An arginine near the end of the target, a DUF4298 domain-containing protein from Pasteurellaceae, was held by both chains of the starting antibody Fv, through a salt bridge, side-chain packing and a backbone hydrogen bond. All structures and outcomes here were computed rather than measured, so every statement about binding is a prediction.

Target sequence: MQLKIQCMQDSYDKLLKILPLLIKDPSRLTEAKQLVQQLDEFYQSSEWLELYDRSEEFNIDTRGNYSVLSEDAIWNVLSEFDRLTSISKRDV

Starting design: VH: QVQLQESGAEVMKPGASVKISCKATGYDITGHIMEWVKQRPGHGLEWIGEILLQFGSIYYNEKFKGKATFTADTSSNTAYMQLSSLTSEDSAVYYCARYSKSDDYWGQGTTLTVSS VL: DIELTQSPATLSVTPGDSVSLSCRASQSVGTSLHWYQQKSHESPRLLIKYGSTRASGIPSRFSGSGSGTDFTLSINSVETEDFGMYFCQQLNDVTFTFGGGTKLEIK

Computed backbone of the complex, before any changes:
């Protein structure tokens, strides 16, 4: 359980690094989409809600970022990804 | 406890500008989406836009571009919306709201009256 | 922009009745639709998230269903405190939009 949460945190941290690069480097889009899908599936799961309720039981290295078990960390990064990709689509 | 406290009612003349404040307590505004909503009597709700300070992102409804400007002061944990070039169509109640997965929190609303 | 059409515009009911409120989107919004209650002179209050998930502290007599373009808010055994306005909101597009509202009033 702790290993899975740390895996999701690592994916979140990586997505945070990729997002500001997407406009300049579209080759990162496939990787970003994979991370988004992974985080979204986790965030929408009943497991996430259970882990959120018990978040104090886990020792996760967030590396100074928000925890993926916080209320809005995943919500915010997914919302920003949607905004960035919708803006890119409009440039057609 | 999470609370959003808006500034008081305003009576303004056409052509003026107004700045509505939304002071947050019980959480840090940098980590959560803040929305602004307009409600006119007899009209529904209109989404004005949102600010997410974590990413430095501001998104406006196209109808409000040039009308509304969002800012924030993280040291006072306060968000602001400025409305420019006021007309009678800007007379409404304006809400700030925190947009979250679990719960919403709304300011009490700021009534703006624009009359000559 | 995605238009949301709420019907009926007004429902007049007696406490204890069960009712359904409709929200139809001009195009699919998936499950990205919320329901709000607003009583006179109050701020909106979130009732239902993502089509069907009750917000914290919302009584179980409120339920939501639907996806895509057709959504329903159901109130089982209306109580006197339930009278007021009900709005749907879609969050699937870059511009979020609200429905025009349904007024629930006492018969």
């Amino acid at each position: 359980m702790q290993l899975k949460i740390q895996c999701m945190q690592d994916s979140y941290d990586k997505l945070l690094k990729i997002l500001p690069l997407l406009i300049k480097d579209p080759s990162r889009l496939t990787e970003a989409k994979q991370l988004v899908q992974q985080l979204d599936e986790f965030y929408q799961s009943s497991e996430w809600l259970e882990l959120y309720d018990r978040s104090e039981e886990f020792n996760i290295d967030t590396r100074g970022n928000y925890s993926v078990l916080s209320e809005d960390a995943i919500w915010n990064v997914l919302s920003e990804f949607d905004r960035l990709t919708s803006i890119s689509k409009r440039d057609v | 406890q999470v609370q959003l406290q808006e500034s008081g009612a305003e009576v303004m003349k056409p052509g003026a500008s107004v700045k509505i404040s939304c002071k947050a307590t019980g959480y840090d505004i940098t980590g959560h989406i803040m929305e602004w909503v307009k409600q006119r009597p007899g009209h529904g709700l209109e989404w004005i836009g949102e600010i997410l300070l974590q990413f430095g992102s501001i998104y406006y409804n196209e109808k409000f571009k040039g009308k509304a400007t969002f800012t924030a002061d993280t040291s006072s944990n306060t968000a602001y919306m400025q409305l420019s070039s006021l007309t009678s169509e800007d007379s409404a109640v304006y809400y700030c709201a925190r947009y979250s997965k679990s719960d919403d929190y709304w300011g009490q609303g700021t009534t703006l009256t624009v009359s000559s | 922009d995605i238009e949301l059409t709420q019907s009926p515009a007004t429902l007049s009911v007696t406490p204890g009745d069960s009712v359904s409120l409709s929200c139809r989107a001009s195009q699919s919004v998936g499950t990205s639709l919320h329901w709000y209650q607003q009583k006179s002179h109050e701020s909106p209050r979130l009732l239902i998230k993502y089509g069907s998930t009750r917000a914290s502290g919302i009584p179980s007599r409120f339920s939501g269903s639907g996806s895509g373009t057709d959504f329903t808010l159901s109130i089982n055994s209306v109580e006197t405190e339930d009278f007021g306005m009900y709005f749907c909101q879609q969050l699937n597009d870059v511009t979020f939009t609200f429905g025009g509202g349904t007024k629930l009033e006492i018969k």

Numbering runs sequentially along each chain, not by an antibody scheme. Binder residues are marked VH or VL, and unmarked residues belong to the target.

## Design 1

VH T30I/Y59E underperformed the starting design in silico by a wide margin. VH T30 had only grazed Y66, whereas VH Y59, in CDR-H2, had hydrogen-bonded to E80 and rested against R83. The variant could not be placed reliably on the target. A glutamate beside E80 may have been repelled, although the two mutations were not separated.

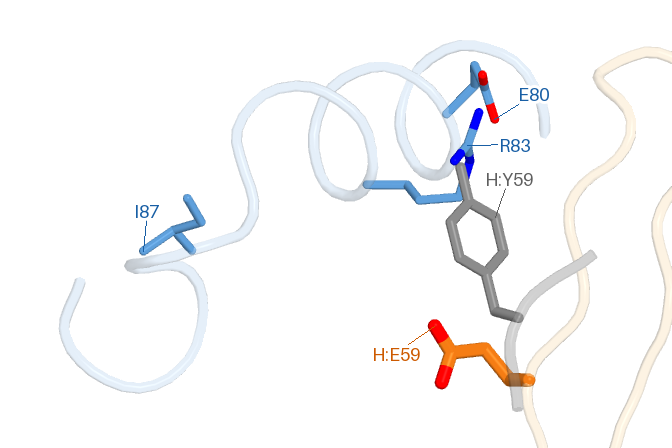
VH Y59E is shown near target E80, R83 and I87, with the old side chain in gray, the new one in orange and target residues in blue. Each close-up shows one of several predicted models, with close polar atoms joined by dashes; the text goes by what most predictions agree on, which may be fewer bonds.

## Design 2

VH E50P/F55Y greatly underperformed the starting design, and no dependable binding mode emerged. Both positions lie in CDR-H2, where VH E50 had formed the salt bridge with R83 and VH F55 had nestled among L16, L19, N76, V77 and E80. Proline removes the charge and restricts the backbone, while tyrosine brings a hydroxyl to a partly hydrophobic patch. Either could have been responsible.

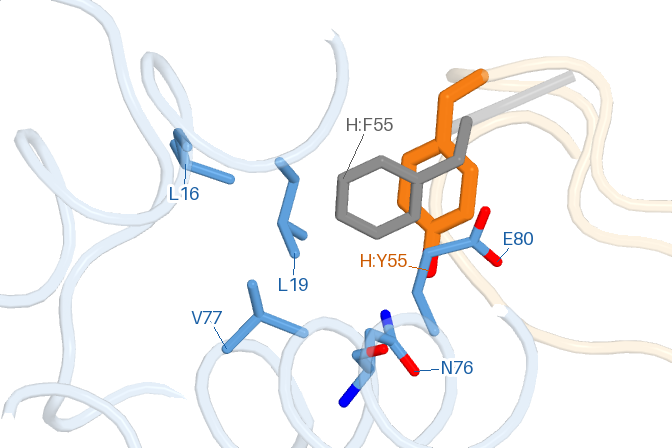
VH F55Y is laid onto the earlier design's pose, among target L16, L19, N76, V77 and E80.

## Design 3

With VH L52T, the design performed on a par with the start, which remained the current lead. The CDR-H2 leucine had packed against N76, while the smaller threonine only brushed E80. VH Q54 lost its hydrogen bond to N76, but VH I33 gained packing with N76 and VH Y59 with E80, which may have compensated.

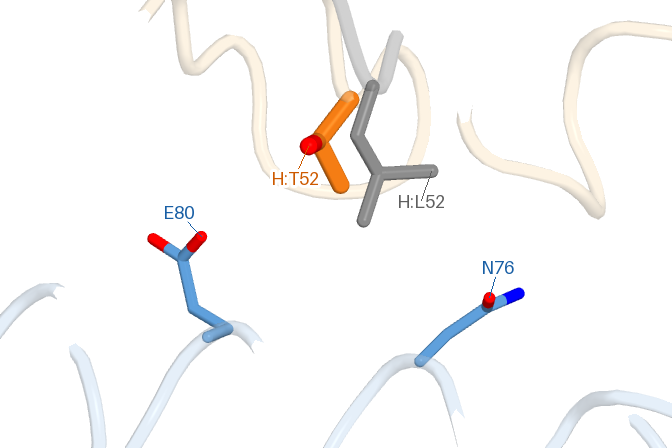
VH L52T is shown with target N76 and E80.

## Design 4

VH Y99W, in CDR-H3, outperformed the starting design in silico and became the current lead. Tryptophan, like tyrosine, made only glancing contact with D72 and W75. Elsewhere, VH I33 settled against N76, VH L52 shifted from N76 to E80, and VL Y50 lost its packing with W75. The larger ring may have helped by adjusting neighbouring loops, since its own contacts did not explain the gain.

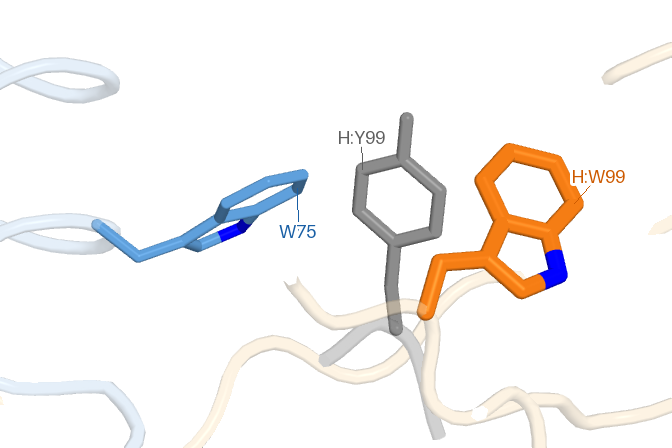
VH Y99W is shown beside target W75.

## Design 5

Combining VH E50V/S102R with VL N92L gave a design that underperformed the current lead severely. Its position on the target was uncertain. VH S102 had only skimmed E71, and VL N92 had made no lasting contact, so the clearest loss was the salt bridge from VH E50 to R83, which valine cannot form. That reading agreed with design 2, although neither design isolated the position.

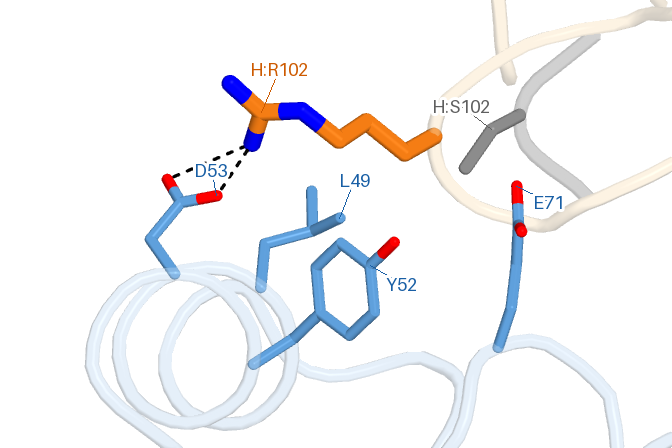
VH S102R is shown with target L49, Y52, D53 and E71.

## Design 6

VH Q54T/F55W/S102E underperformed by a large margin and yielded no trustworthy model of the complex. VH Q54 had hydrogen-bonded to Y12 and N76 and lain against Y66, a reach that threonine probably lacks. Tryptophan may have been too bulky for the site of VH F55 by L16 and V77, and glutamate at VH 102 would have put a negative charge near E71.

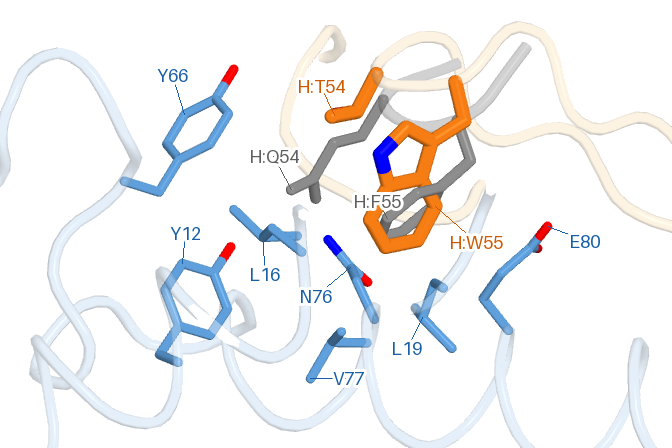
VH Q54T/F55W is shown with target Y12, L16, L19, Y66, N76, V77 and E80.

## Design 7

VH S100G with VL L91V/N92Y underperformed the current lead in silico. In CDR-H3, VH S100 had hydrogen-bonded to E71 and D72, whereas glycine, lacking the hydroxyl, merely grazed W75. Neither CDR-L3 position engaged the target steadily before or after mutation. The backbone bond from VH G31 to Y66 also disappeared, VH I33 left N76, and VH L52 moved back from E80 to N76.

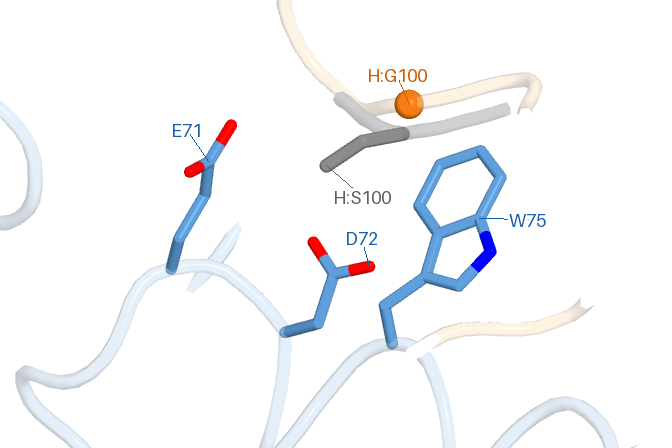
VH S100G is shown near target E71, D72 and W75.

## Design 8

The design carrying VH G31T/Y59R and VL S28G underperformed heavily and could not be positioned with confidence. The backbone of VH G31, in CDR-H1, had bonded to Y66 and N76, an arrangement that a branched side chain might disturb. Arginine at VH 59 could in principle pair with E80, but it replaced the ring against R83 with a like charge. VL S28 had made no persistent contact.

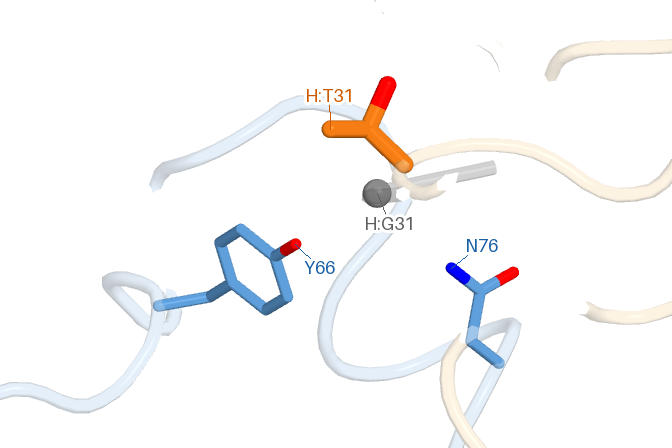
VH G31T is shown with target Y66 and N76.

## Design 9

VL L91V/N92Y, this time without VH S100G, also underperformed the current lead. Both positions again lacked stable target contacts. As in design 7, VH I33 left N76 and VH L52 moved from E80 to N76, while VH R98 here gained a salt bridge to D72. The VL pair was therefore enough to weaken predicted binding, perhaps by altering how CDR-L3 supports the VH loops, and the cost of VH S100G remained unknown.

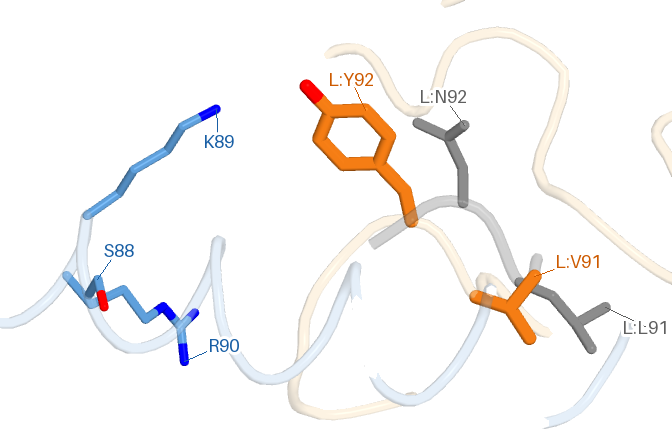
VL L91V/N92Y is shown with target S88, K89 and R90.

## Design 10

VH R98L/S102Y with VL S28K roughly matched the current lead in silico and was not retained. Leucine gave up the salt bridge from VH R98 to E71, while tyrosine at VH 102 reached the hydrophobic side chains of W48 and L49. VL K28 found no steady partner. VH Y59 gained packing with I87, VH H32 lost packing with D72, and VH Q54 lost its bond to N76. Gains and losses may have cancelled.

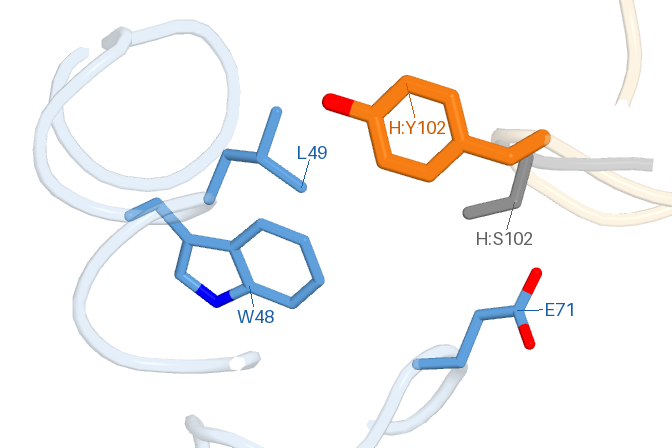
VH S102Y is shown beside target W48, L49 and E71.

## Design 11

Pairing VH Y59H with VL S32R made the design underperform sharply, leaving its binding mode unresolved. Histidine is shorter than tyrosine and may have failed to span E80 and R83. Alternatively, arginine may have fitted poorly in CDR-L1, where VL S32 had made no sustained contact.

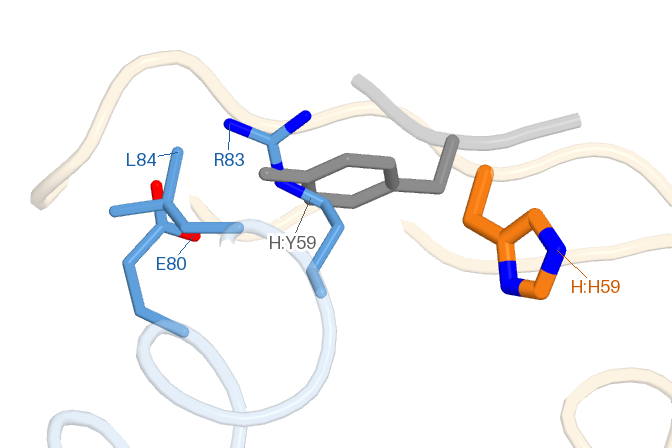
VH Y59H is shown with target E80, R83 and L84.

## Design 12

VH K101R with VL S32Y outperformed the current lead in silico, and both mutations were carried forward with VH Y99W. The CDR-H3 lysine had bonded to the backbone of Y43 and packed against Y43, W48 and W75. Arginine, whose guanidinium group can donate hydrogen bonds over a broader span, bonded to the backbones of Y43, Q44 and S45 and lay against Y43, Q44, W48 and L49.

VL Y32 reached the target where serine had not, bonding to D40 and Q44 and packing against W75. Among other shifts, VL T31 bonded to Q44, while VH G31, VH Q54 and VH S100 lost bonds to Y66, N76 and E71, respectively. Either mutation, or both, could have supplied the gain.

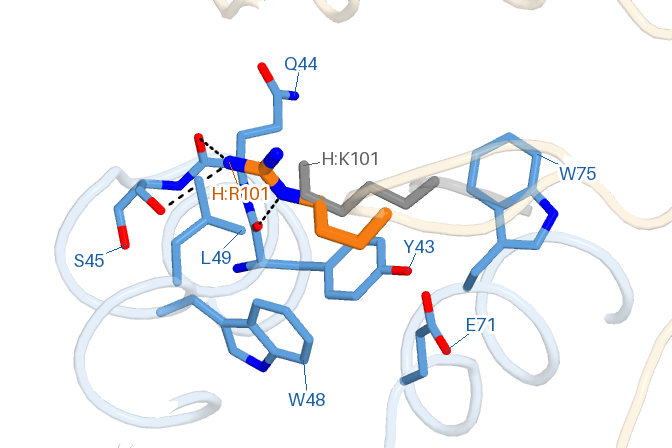
VH K101R is shown among target Y43, Q44, S45, W48, L49, E71 and W75.

## Design 13

Against the new lead, VH I33V/Y105L underperformed by a wide margin. Valine in CDR-H1 kept the packing with N76, and leucine in CDR-H3 lost only a faint contact with E71. VL Y32 also ceased to pack against W75. These small changes did not account for so large a drop, which might reflect poorer internal support for the loops.

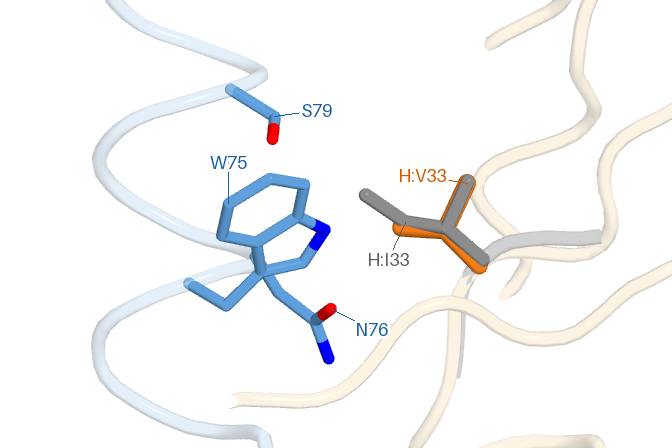
VH I33V is shown with target W75, N76 and S79.

## Design 14

The single mutation VH R101N greatly underperformed the current lead. Asparagine kept the hydrogen bonds to Y43 and the packing with Y43 and W48, but no longer reached Q44, S45 or L49, and VL Y32 again lost W75. Restored bonds from VH Q54 to N76 and VH S100 to E71, and new packing of VH S102 with Y52, did not compensate. The position appeared to favor a long, positively charged side chain.

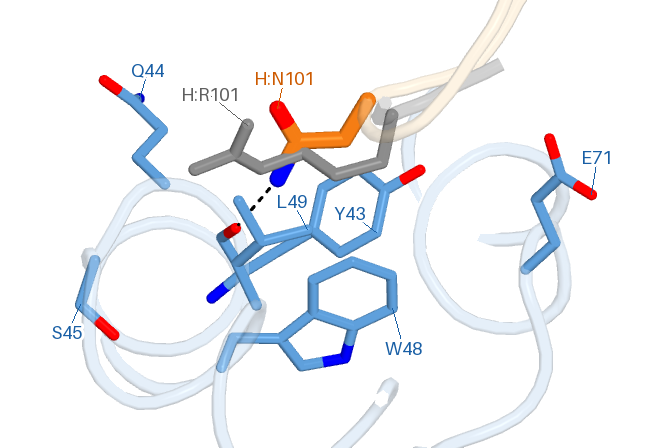
VH R101N is shown with target Y43, Q44, S45, W48, L49 and E71.

## Design 15

VH L53P/S102F with VL V94L outperformed the current lead in silico and replaced it. Where VH S102 had only brushed L49 and E71, phenylalanine packed against W48, L49, Y52 and E71, and its backbone bonded to E71. As with tyrosine in design 10, a ring seemed to suit this largely hydrophobic surface.

In CDR-L3, VL L94 kept the backbone bond to R83 and extended its packing from S86 to D82 and R83. VH P53, like the leucine before it, had no steady target contact. Elsewhere, the changes included a restored bond from VH G31 to Y66 and loss of the salt bridge from VH R98 to D72. Added packing plausibly explained the gain, but no mutation was tested alone.

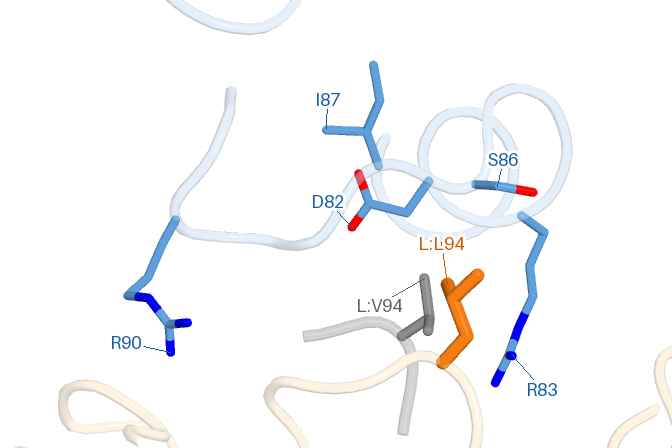
VL V94L is shown with target D82, R83, S86, I87 and R90.

## The final design and what the predictions favor

Design 15 was the best overall and far outperformed the start in silico. It carried VH L53P/Y99W/K101R/S102F and VL S32Y/V94L.

Final sequence: VH: QVQLQESGAEVMKPGASVKISCKATGYDITGHIMEWVKQRPGHGLEWIGEILPQFGSIYYNEKFKGKATFTADTSSNTAYMQLSSLTSEDSAVYYCARWSRFDDYWGQGTTLTVSS VL: DIELTQSPATLSVTPGDSVSLSCRASQSVGTYLHWYQQKSHESPRLLIKYGSTRASGIPSRFSGSGSGTDFTLSINSVETEDFGMYFCQQLNDLTFTFGGGTKLEIK

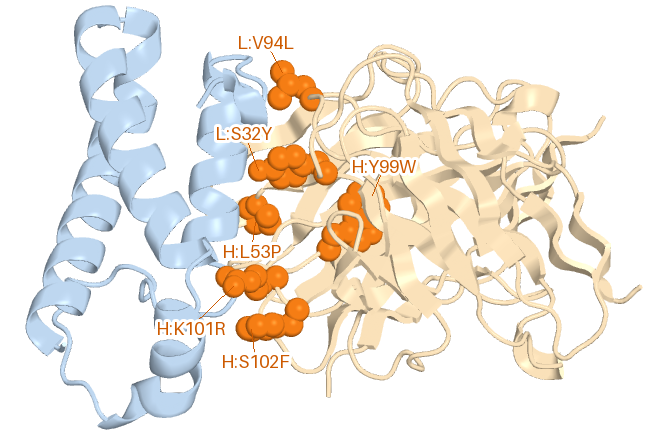
The whole final complex is shown with the target in pale blue, the binder in pale orange and side chains that differ from the start as orange spheres.

Around E80 and R83, the predictions favored an acid at VH 50, hydroxyl groups from VH S57 and VH Y59, and an aliphatic side chain at VL 94. Nearby, they favored phenylalanine at VH 55 against L16 and V77, and glycine at VH 31 with its backbone bonded to Y66 and N76. The acidic E71 and D72 were met by basic or hydrogen-bonding side chains at VH R98, VH H32 and VH S100.

Along the surface from Y43 to Y52, the favored pairing was a long cation at VH 101 and an aromatic ring at VH 102, alongside tryptophan at VH 99. Tyrosine at VL 32 accompanied a gain, although its contacts, like those of VH R101 with Q44 and S45, were not evident in the final model.

The predictions argued most directly against shortening VH 101 to asparagine. They also disfavored every design that replaced VH E50, VH F55 or VH Y59, although those mutations always came with others. Positions with little target contact also called for care, since both VL L91V/N92Y and VH I33V/Y105L weakened predicted binding.